Substitutions in a nanobody against a Vigna cold-shock domain protein

The target was a cold-shock domain protein from Vigna, possibly only part of the full chain. The site was a strand surface rich in aromatic side chains, bordered by charged loops.

Target sequence: MADTPRSKGTVKWFNQDKGFGFITPQDGSSDVFVHYTAIRSDGYRSLTDGQSVEYLIVYENDGRPSAVDVTLATTGDVTSATTGEVTPATTGEVTPAV

Starting nanobody: QVQLQESGGGLVQAGGSLRLSCAASGRSFRIINMGWYRQAPGKERELVATIDSNGGTRYADSVRGRFTIARDNAKNTVYLQMNSLNPEDTAVYYCNAFVWDTSRREYYDYWGQGTQVTVSS

Folding the sequences together gives this model.
Amino acid sequence: MADTPRSKGTVKWFNQDKGFGFITPQDGSSDVFVHYTAIRSDGYRSLTDGQSVEYLIVYENDGRPSAVDVTLATTGDVTSATTGEVTPATTGEVTPAV
Amino acid sequence: QVQLQESGGGLVQAGGSLRLSCAASGRSFRIINMGWYRQAPGKERELVATIDSNGGTRYADSVRGRFTIARDNAKNTVYLQMNSLNPEDTAVYYCNAFVWDTSRREYYDYWGQGTQVTVSS
């Protein structure tokens, strides 16, 4: 049976110390939060900045979108993106590797 | 706007214990991740422990097994139980909260003013 259509996007950044990050959707919609527990993996649950991923979107009660069932794209479409990162907050900083 | 209030710091002898608290207050926010960072004189601020909204915890290697982070969701408060303290734990401890602002629909990162922990030999 066909499953729910999966969204596609690129990892904007992922902070291994905090265990979360953001995905930039391919369709240009707002960045989507991803927690390490949402990454489908047999072992190591992490993402690399610039990775192409597929995922499902769920919405929290407050309307916050989150990614679930995140898998790596199997094509060679991954760009080694070096993206300038503006911190999501006024003080603390999560800087992806350049 | 979210405000963070730390408490529980102070002077303690080596081998002793302290419990830090950090309460987040404000309107229209949801805590995504909270944690403790510390900065000793002449050093960079470093991770101590974090806890996410699902209860997942992360610890710096230097404190694993000695420190425990816990959360009280009803009070938007995080606690750091620090056992078996040694002089190298002396630092200003800062509370951090990463939040979702439900009215603005944006993420914000907040820091407390810091609380001093001093461990004497």

Numbering is sequential along each chain, with no antibody scheme. The target's Trp13, Phe20, Phe22 and Phe33 formed the aromatic patch, with Asp17, Lys18, His35 and Tyr36 nearby and Asp62 to Pro65 along another edge. All structures and binding outcomes here were computed, not measured. Substitutions were made in the current lead, initially the starting nanobody.

Variant 1 changed isoleucine 32 to aspartate, threonine 50 to glutamate and arginine 58 to lysine. The isoleucine had rested on target Phe33 and Arg64, the threonine grazed Asp17, and the arginine hydrogen-bonded to the Gln16 backbone while touching Asp17 and Tyr36. In the model, the combination seemed to diminish affinity and was dropped. No reliable pose emerged; carboxylates beside an aromatic ring and an aspartate were plausible liabilities.

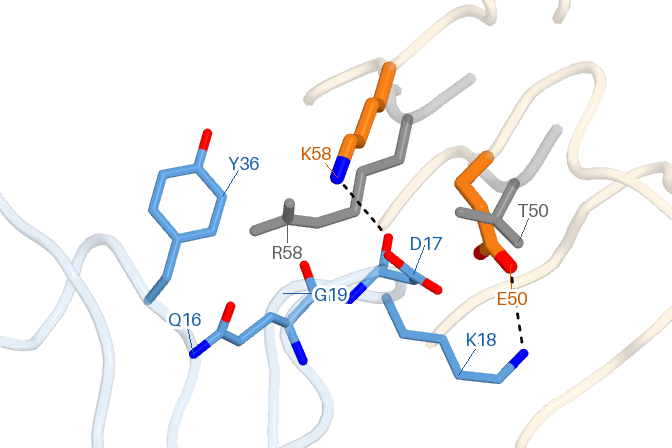
Arginine 58 to lysine and threonine 50 to glutamate near target Gln16, Asp17 and Tyr36, with old side chains gray, new ones orange and target residues blue. These views use one predicted model apiece and draw its polar contacts as dashes; the discussion ignores those that don't recur across predictions.

Variant 2 changed asparagine 33 to glutamate, arginine 58 to glutamate and tyrosine 107 to isoleucine. These had contacted target Phe20, the Asp17 loop, and Phe22 and Arg64, respectively. The predicted effect on binding was negative, so the lead stayed. The complex could not be placed confidently, perhaps because an acid faced target Asp17 or aromatic packing was lost.

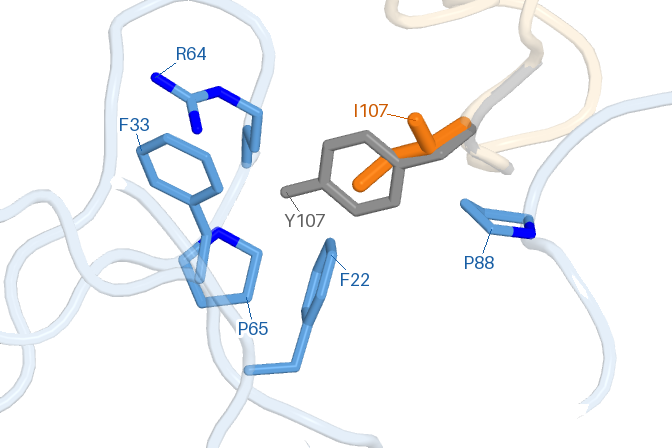
Tyrosine 107 to isoleucine near target Phe22 and Arg64, with the variant overlaid on the earlier pose.

Variant 3 changed phenylalanine 98 to aspartate and arginine 105 to leucine, both in CDR3. The ring had lain against target Phe20 and Phe22, and the arginine hydrogen-bonded to the Gly63 backbone. According to the structural model, the pair left binding essentially unaffected, and it was not kept. In a shifted pose, the aspartate formed a salt bridge with target Lys18 but lacked the Phe22 contact, while the leucine only brushed Asp62. Gains and losses may have cancelled.

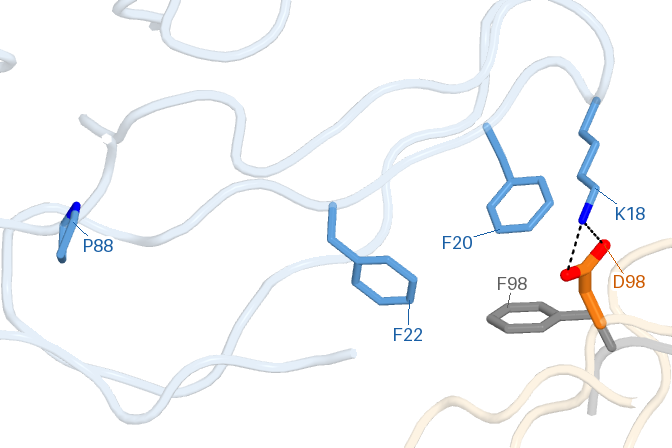
Phenylalanine 98 to aspartate near target Lys18, Phe20 and Phe22.

Variant 4 changed asparagine 33 to threonine, glycine 56 to phenylalanine and phenylalanine 98 to aspartate. The asparagine had touched target Phe20, the glycine nothing consistently, and the phenylalanine Phe20 and Phe22. These rendered the binder more potent in the prediction, and it became the current lead. The pose moved: binder Thr33 stayed on target Phe20, binder Phe56 reached target Tyr36, and binder Asp98 paired with target Lys18. Since the aspartate had brought no net gain in variant 3, the added CDR2 ring may have mattered, though it was not isolated.

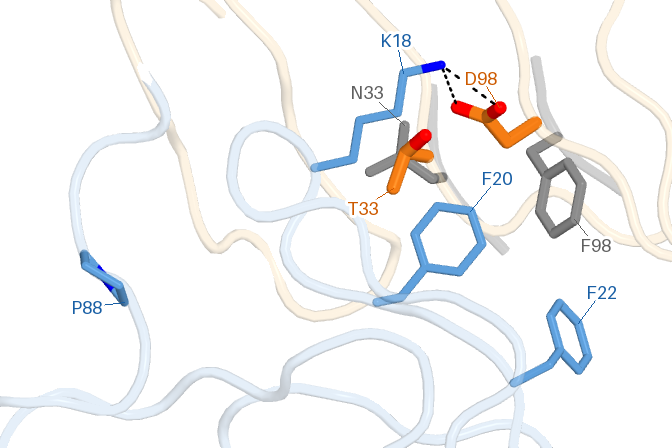
Phenylalanine 98 to aspartate and asparagine 33 to threonine near target Lys18, Phe20 and Phe22.

Variant 5 changed aspartate 52 to serine and tyrosine 107 to phenylalanine. The aspartate had hydrogen-bonded to target His35, and the tyrosine lay across Trp13, Phe20 and Phe22. The pair seemed to diminish predicted affinity sharply and was discarded. No dependable pose remained. Phenylalanine preserves the ring, so losing the histidine's partner was the likelier, though unproven, cause.

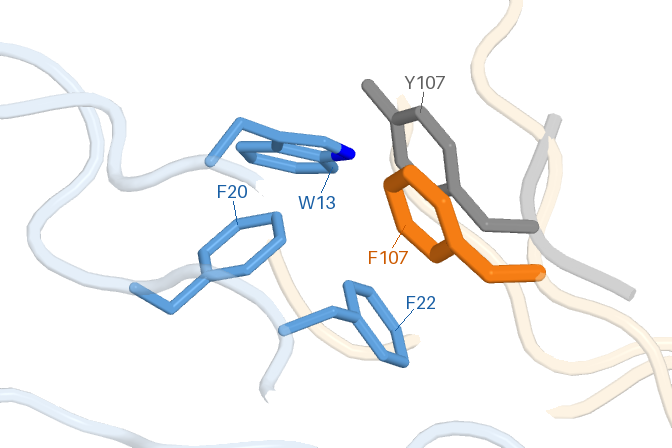
Tyrosine 107 to phenylalanine near target Trp13, Phe20 and Phe22.

Variant 6 changed arginine 30 to histidine, threonine 50 to histidine and threonine 102 to valine. The arginine had formed salt bridges with target Glu60 and Asp62, close to Arg64; the threonines had skimmed Asp17 and Lys18, and touched Asp62, respectively. The computed effect was strongly negative, and the lead stood. Placement was uncertain; a mostly neutral histidine may have replaced the positive charge poorly.

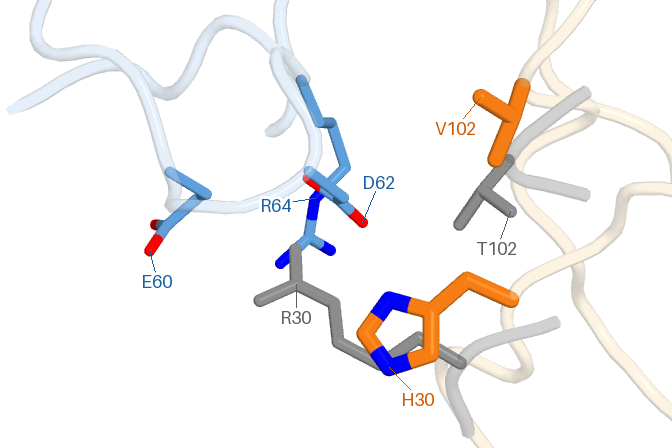
Arginine 30 to histidine and threonine 102 to valine near target Glu60, Asp62 and Arg64.

Variant 7 changed threonine 33 to serine and threonine 102 to isoleucine, at contacts with target Phe20 and Asp62, respectively. According to the model, this greatly decreased binding, and neither was retained. No convincing complex formed. Serine lacks a methyl that may have fitted against the target ring, although the contacts hardly explained so large a loss.

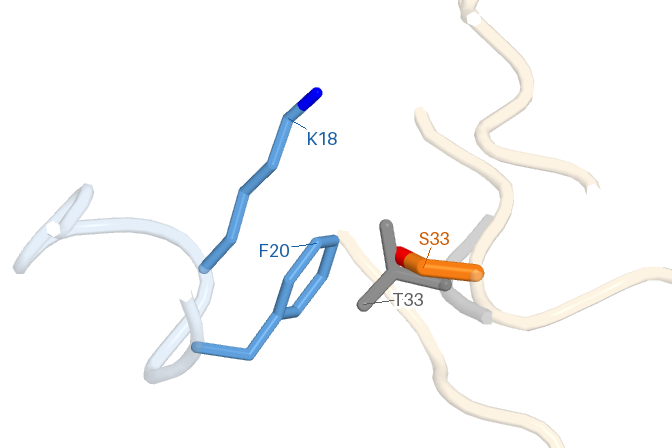
Threonine 33 to serine near target Lys18 and Phe20.

Variant 8 changed phenylalanine 56 to leucine and aspartate 98 to isoleucine. The ring had met target Tyr36, and the acid had paired with Lys18 while touching Phe20. These rendered the binder far less potent in the model and were rejected. The pose was unresolved, plausibly because a ring contact and a salt bridge went together.

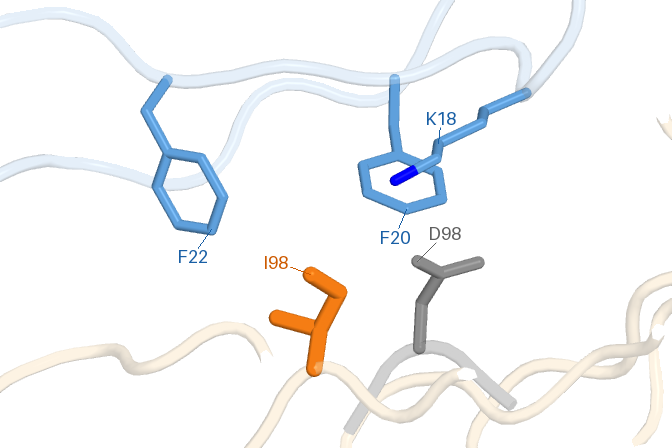
Aspartate 98 to isoleucine near target Lys18, Phe20 and Phe22.

Variant 9 changed arginine 58 to leucine and tryptophan 100 to alanine. The arginine had engaged the target's Gln16 backbone and Asp17, and the tryptophan covered Phe22 and Arg64. The pair seemed to cut modelled affinity severely, leaving the lead unchanged. No trustworthy pose resulted; alanine presumably could not fill the indole's space.

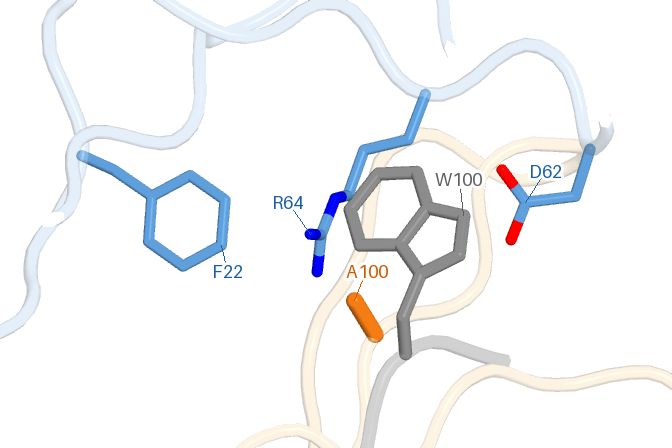
Tryptophan 100 to alanine near target Phe22, Asp62 and Arg64, with the variant overlaid on the earlier pose.

Variant 10 changed arginine 30 to lysine and arginine 105 to leucine. The first had bridged target Glu60 and Asp62 near the like-charged Arg64; the second had bonded to the Gly63 backbone. The predicted effect was positive, and both were carried forward. In an adjusted pose, the lysine lay against target Asp62 and the leucine against Gly63, while binder Trp100 gained contacts with target Asp62 and Pro65, including a hydrogen bond to the Asp62 backbone. Less repulsion from target Arg64 and a better-seated tryptophan may both have helped.

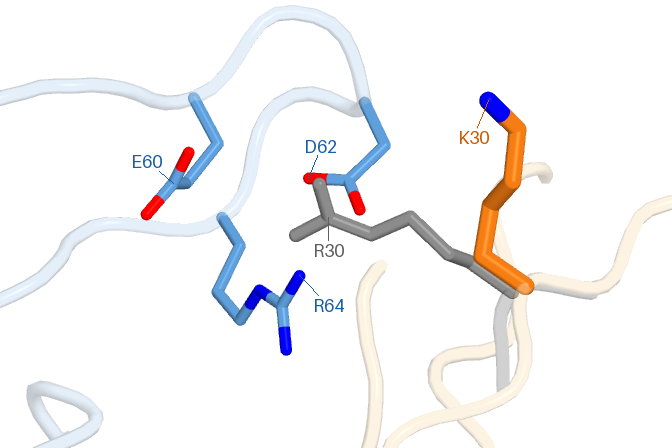
Arginine 30 to lysine near target Glu60, Asp62 and Arg64.

Variant 11 changed aspartate 52 to arginine, phenylalanine 56 to glycine and aspartate 98 to glutamate. These had bonded to target His35, grazed Tyr36 and paired with Lys18, respectively. According to the model, binding decreased steeply, so the set was abandoned. Docking was inconclusive. Reversing the charge beside the histidine was one suspect, and the longer acid another.

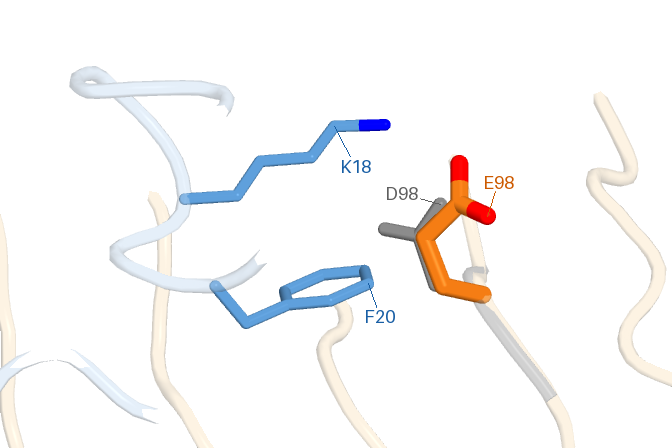
Aspartate 98 to glutamate near target Lys18 and Phe20, with the variant overlaid on the earlier pose.

Variant 12 changed threonine 50 to tyrosine and aspartate 98 to phenylalanine. The threonine had hydrogen-bonded to the target's Asp17 backbone, and the aspartate had held Lys18. This rendered the binder much less potent by prediction, and the lead remained. No firm pose was found; two large rings may have crowded that loop while removing its polar partners.

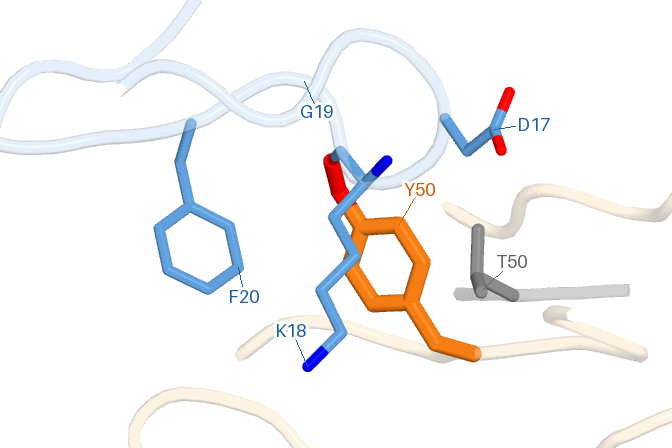
Threonine 50 to tyrosine near target Asp17, Lys18 and Phe20.

Variant 13 changed asparagine 54 to glutamate, arginine 58 to tyrosine and aspartate 109 to glutamate. Only the arginine had made steady contacts, with the target's Gln16 backbone and Asp17. The set seemed to enhance modelled affinity and became the current lead. Binder Glu109 reached target Lys18, binder Tyr58 rested on target Asp17, and binder Glu54 found no steady partner. The extra salt bridge may have outweighed the hydrogen bonds lost at binder positions 50 and 58.

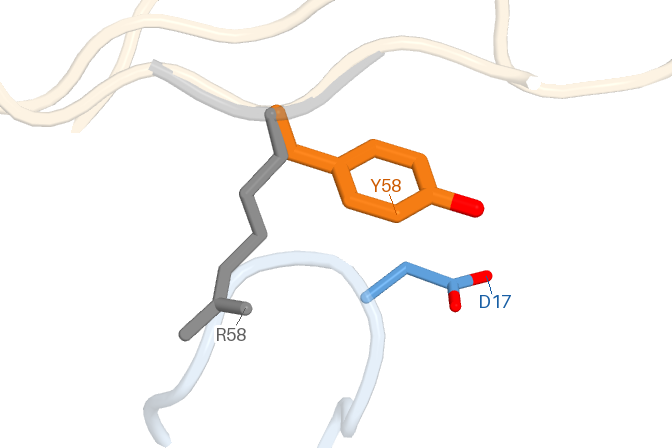
Arginine 58 to tyrosine beside target Asp17, with the earlier binder overlaid on the variant's pose.

Variant 14 changed valine 99 to isoleucine and threonine 102 to isoleucine. The valine had lacked steady contacts, and the threonine had just reached target Asp62. The computed effect was positive, and both were kept. The pose shifted, and binder Ile102 settled against target Asp62, while binder Ile99 still had no stable contact. Fuller packing may have helped, which cast suspicion on the serine in variant 7, though the background differed.

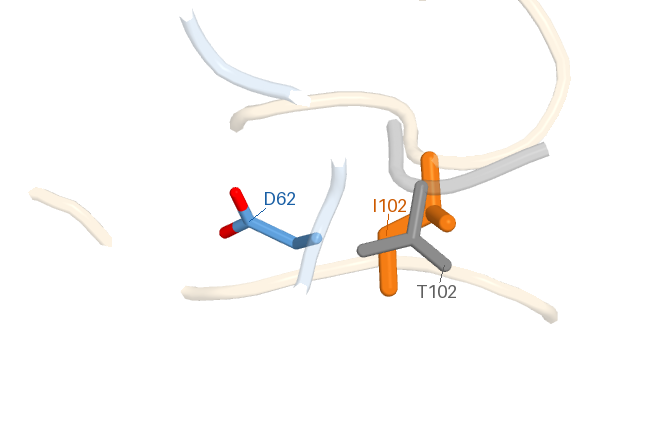
Threonine 102 to isoleucine beside target Asp62, with the earlier binder overlaid on the variant's pose.

Variant 15 changed threonine 33 to isoleucine and glutamate 54 to aspartate. The threonine had sat on target Phe20, and the glutamate lightly touched His35. According to the model, binding fell drastically, and neither was adopted. The binder had no well-defined placement, possibly because isoleucine was too bulky against the target ring.

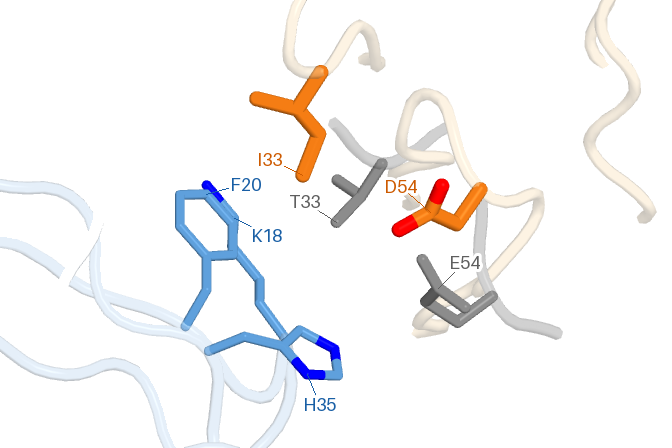
Threonine 33 to isoleucine and glutamate 54 to aspartate near target Lys18, Phe20 and His35.

Variant 16 changed glutamate 54 to aspartate, tyrosine 58 to arginine and aspartate 98 to phenylalanine. These had skimmed target His35, rested on Asp17 and paired with Lys18, respectively. They rendered the binder far less potent in the prediction and were set aside. No credible pose appeared. Losing the salt bridge was a likely contributor, although the substitution at 54 also featured in variant 15.

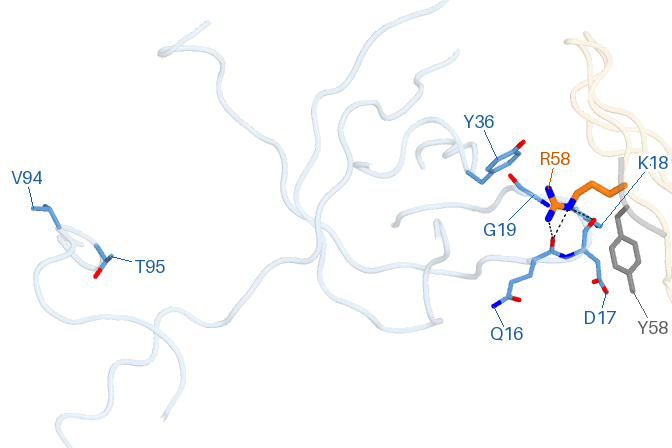
Tyrosine 58 to arginine near target Gln16, Asp17, Lys18 and Tyr36.

The best design was variant 14, which incorporated variants 4, 10 and 13. Its modelled interface was confident, and its predicted binding far better than at the start.

Final nanobody: QVQLQESGGGLVQAGGSLRLSCAASGRSFKIITMGWYRQAPGKERELVATIDSEGFTYYADSVRGRFTIARDNAKNTVYLQMNSLNPEDTAVYYCNADIWDISRLEYYEYWGQGTQVTVSS

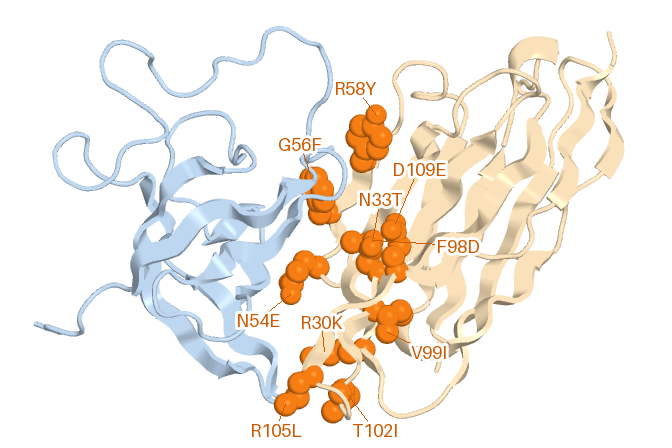
The final complex, with the target pale blue, the binder pale orange and side chains differing from the start as orange spheres.

The predictions favored surrounding target Lys18 with acids and polar partners: binder Asp98 and Glu109, supported by Tyr37 and Asn96. The target's aromatic patch suited binder Ile32, a compact Thr33 and the ring of Tyr107. Binder Asp52 served target His35, while rings at binder positions 56 and 58 covered target Tyr36 and Asp17. Along the target's Asp62 to Pro65 edge, the models preferred binder Lys30, a bulky Trp100, and aliphatic Ile102 and Leu105.

Because substitutions always came in groups, the cautions are tentative. The predictions argued against replacing binder Asp52 or an established Asp98, enlarging Thr50, resizing Thr33, or stripping the rings from positions 56, 100 and 107.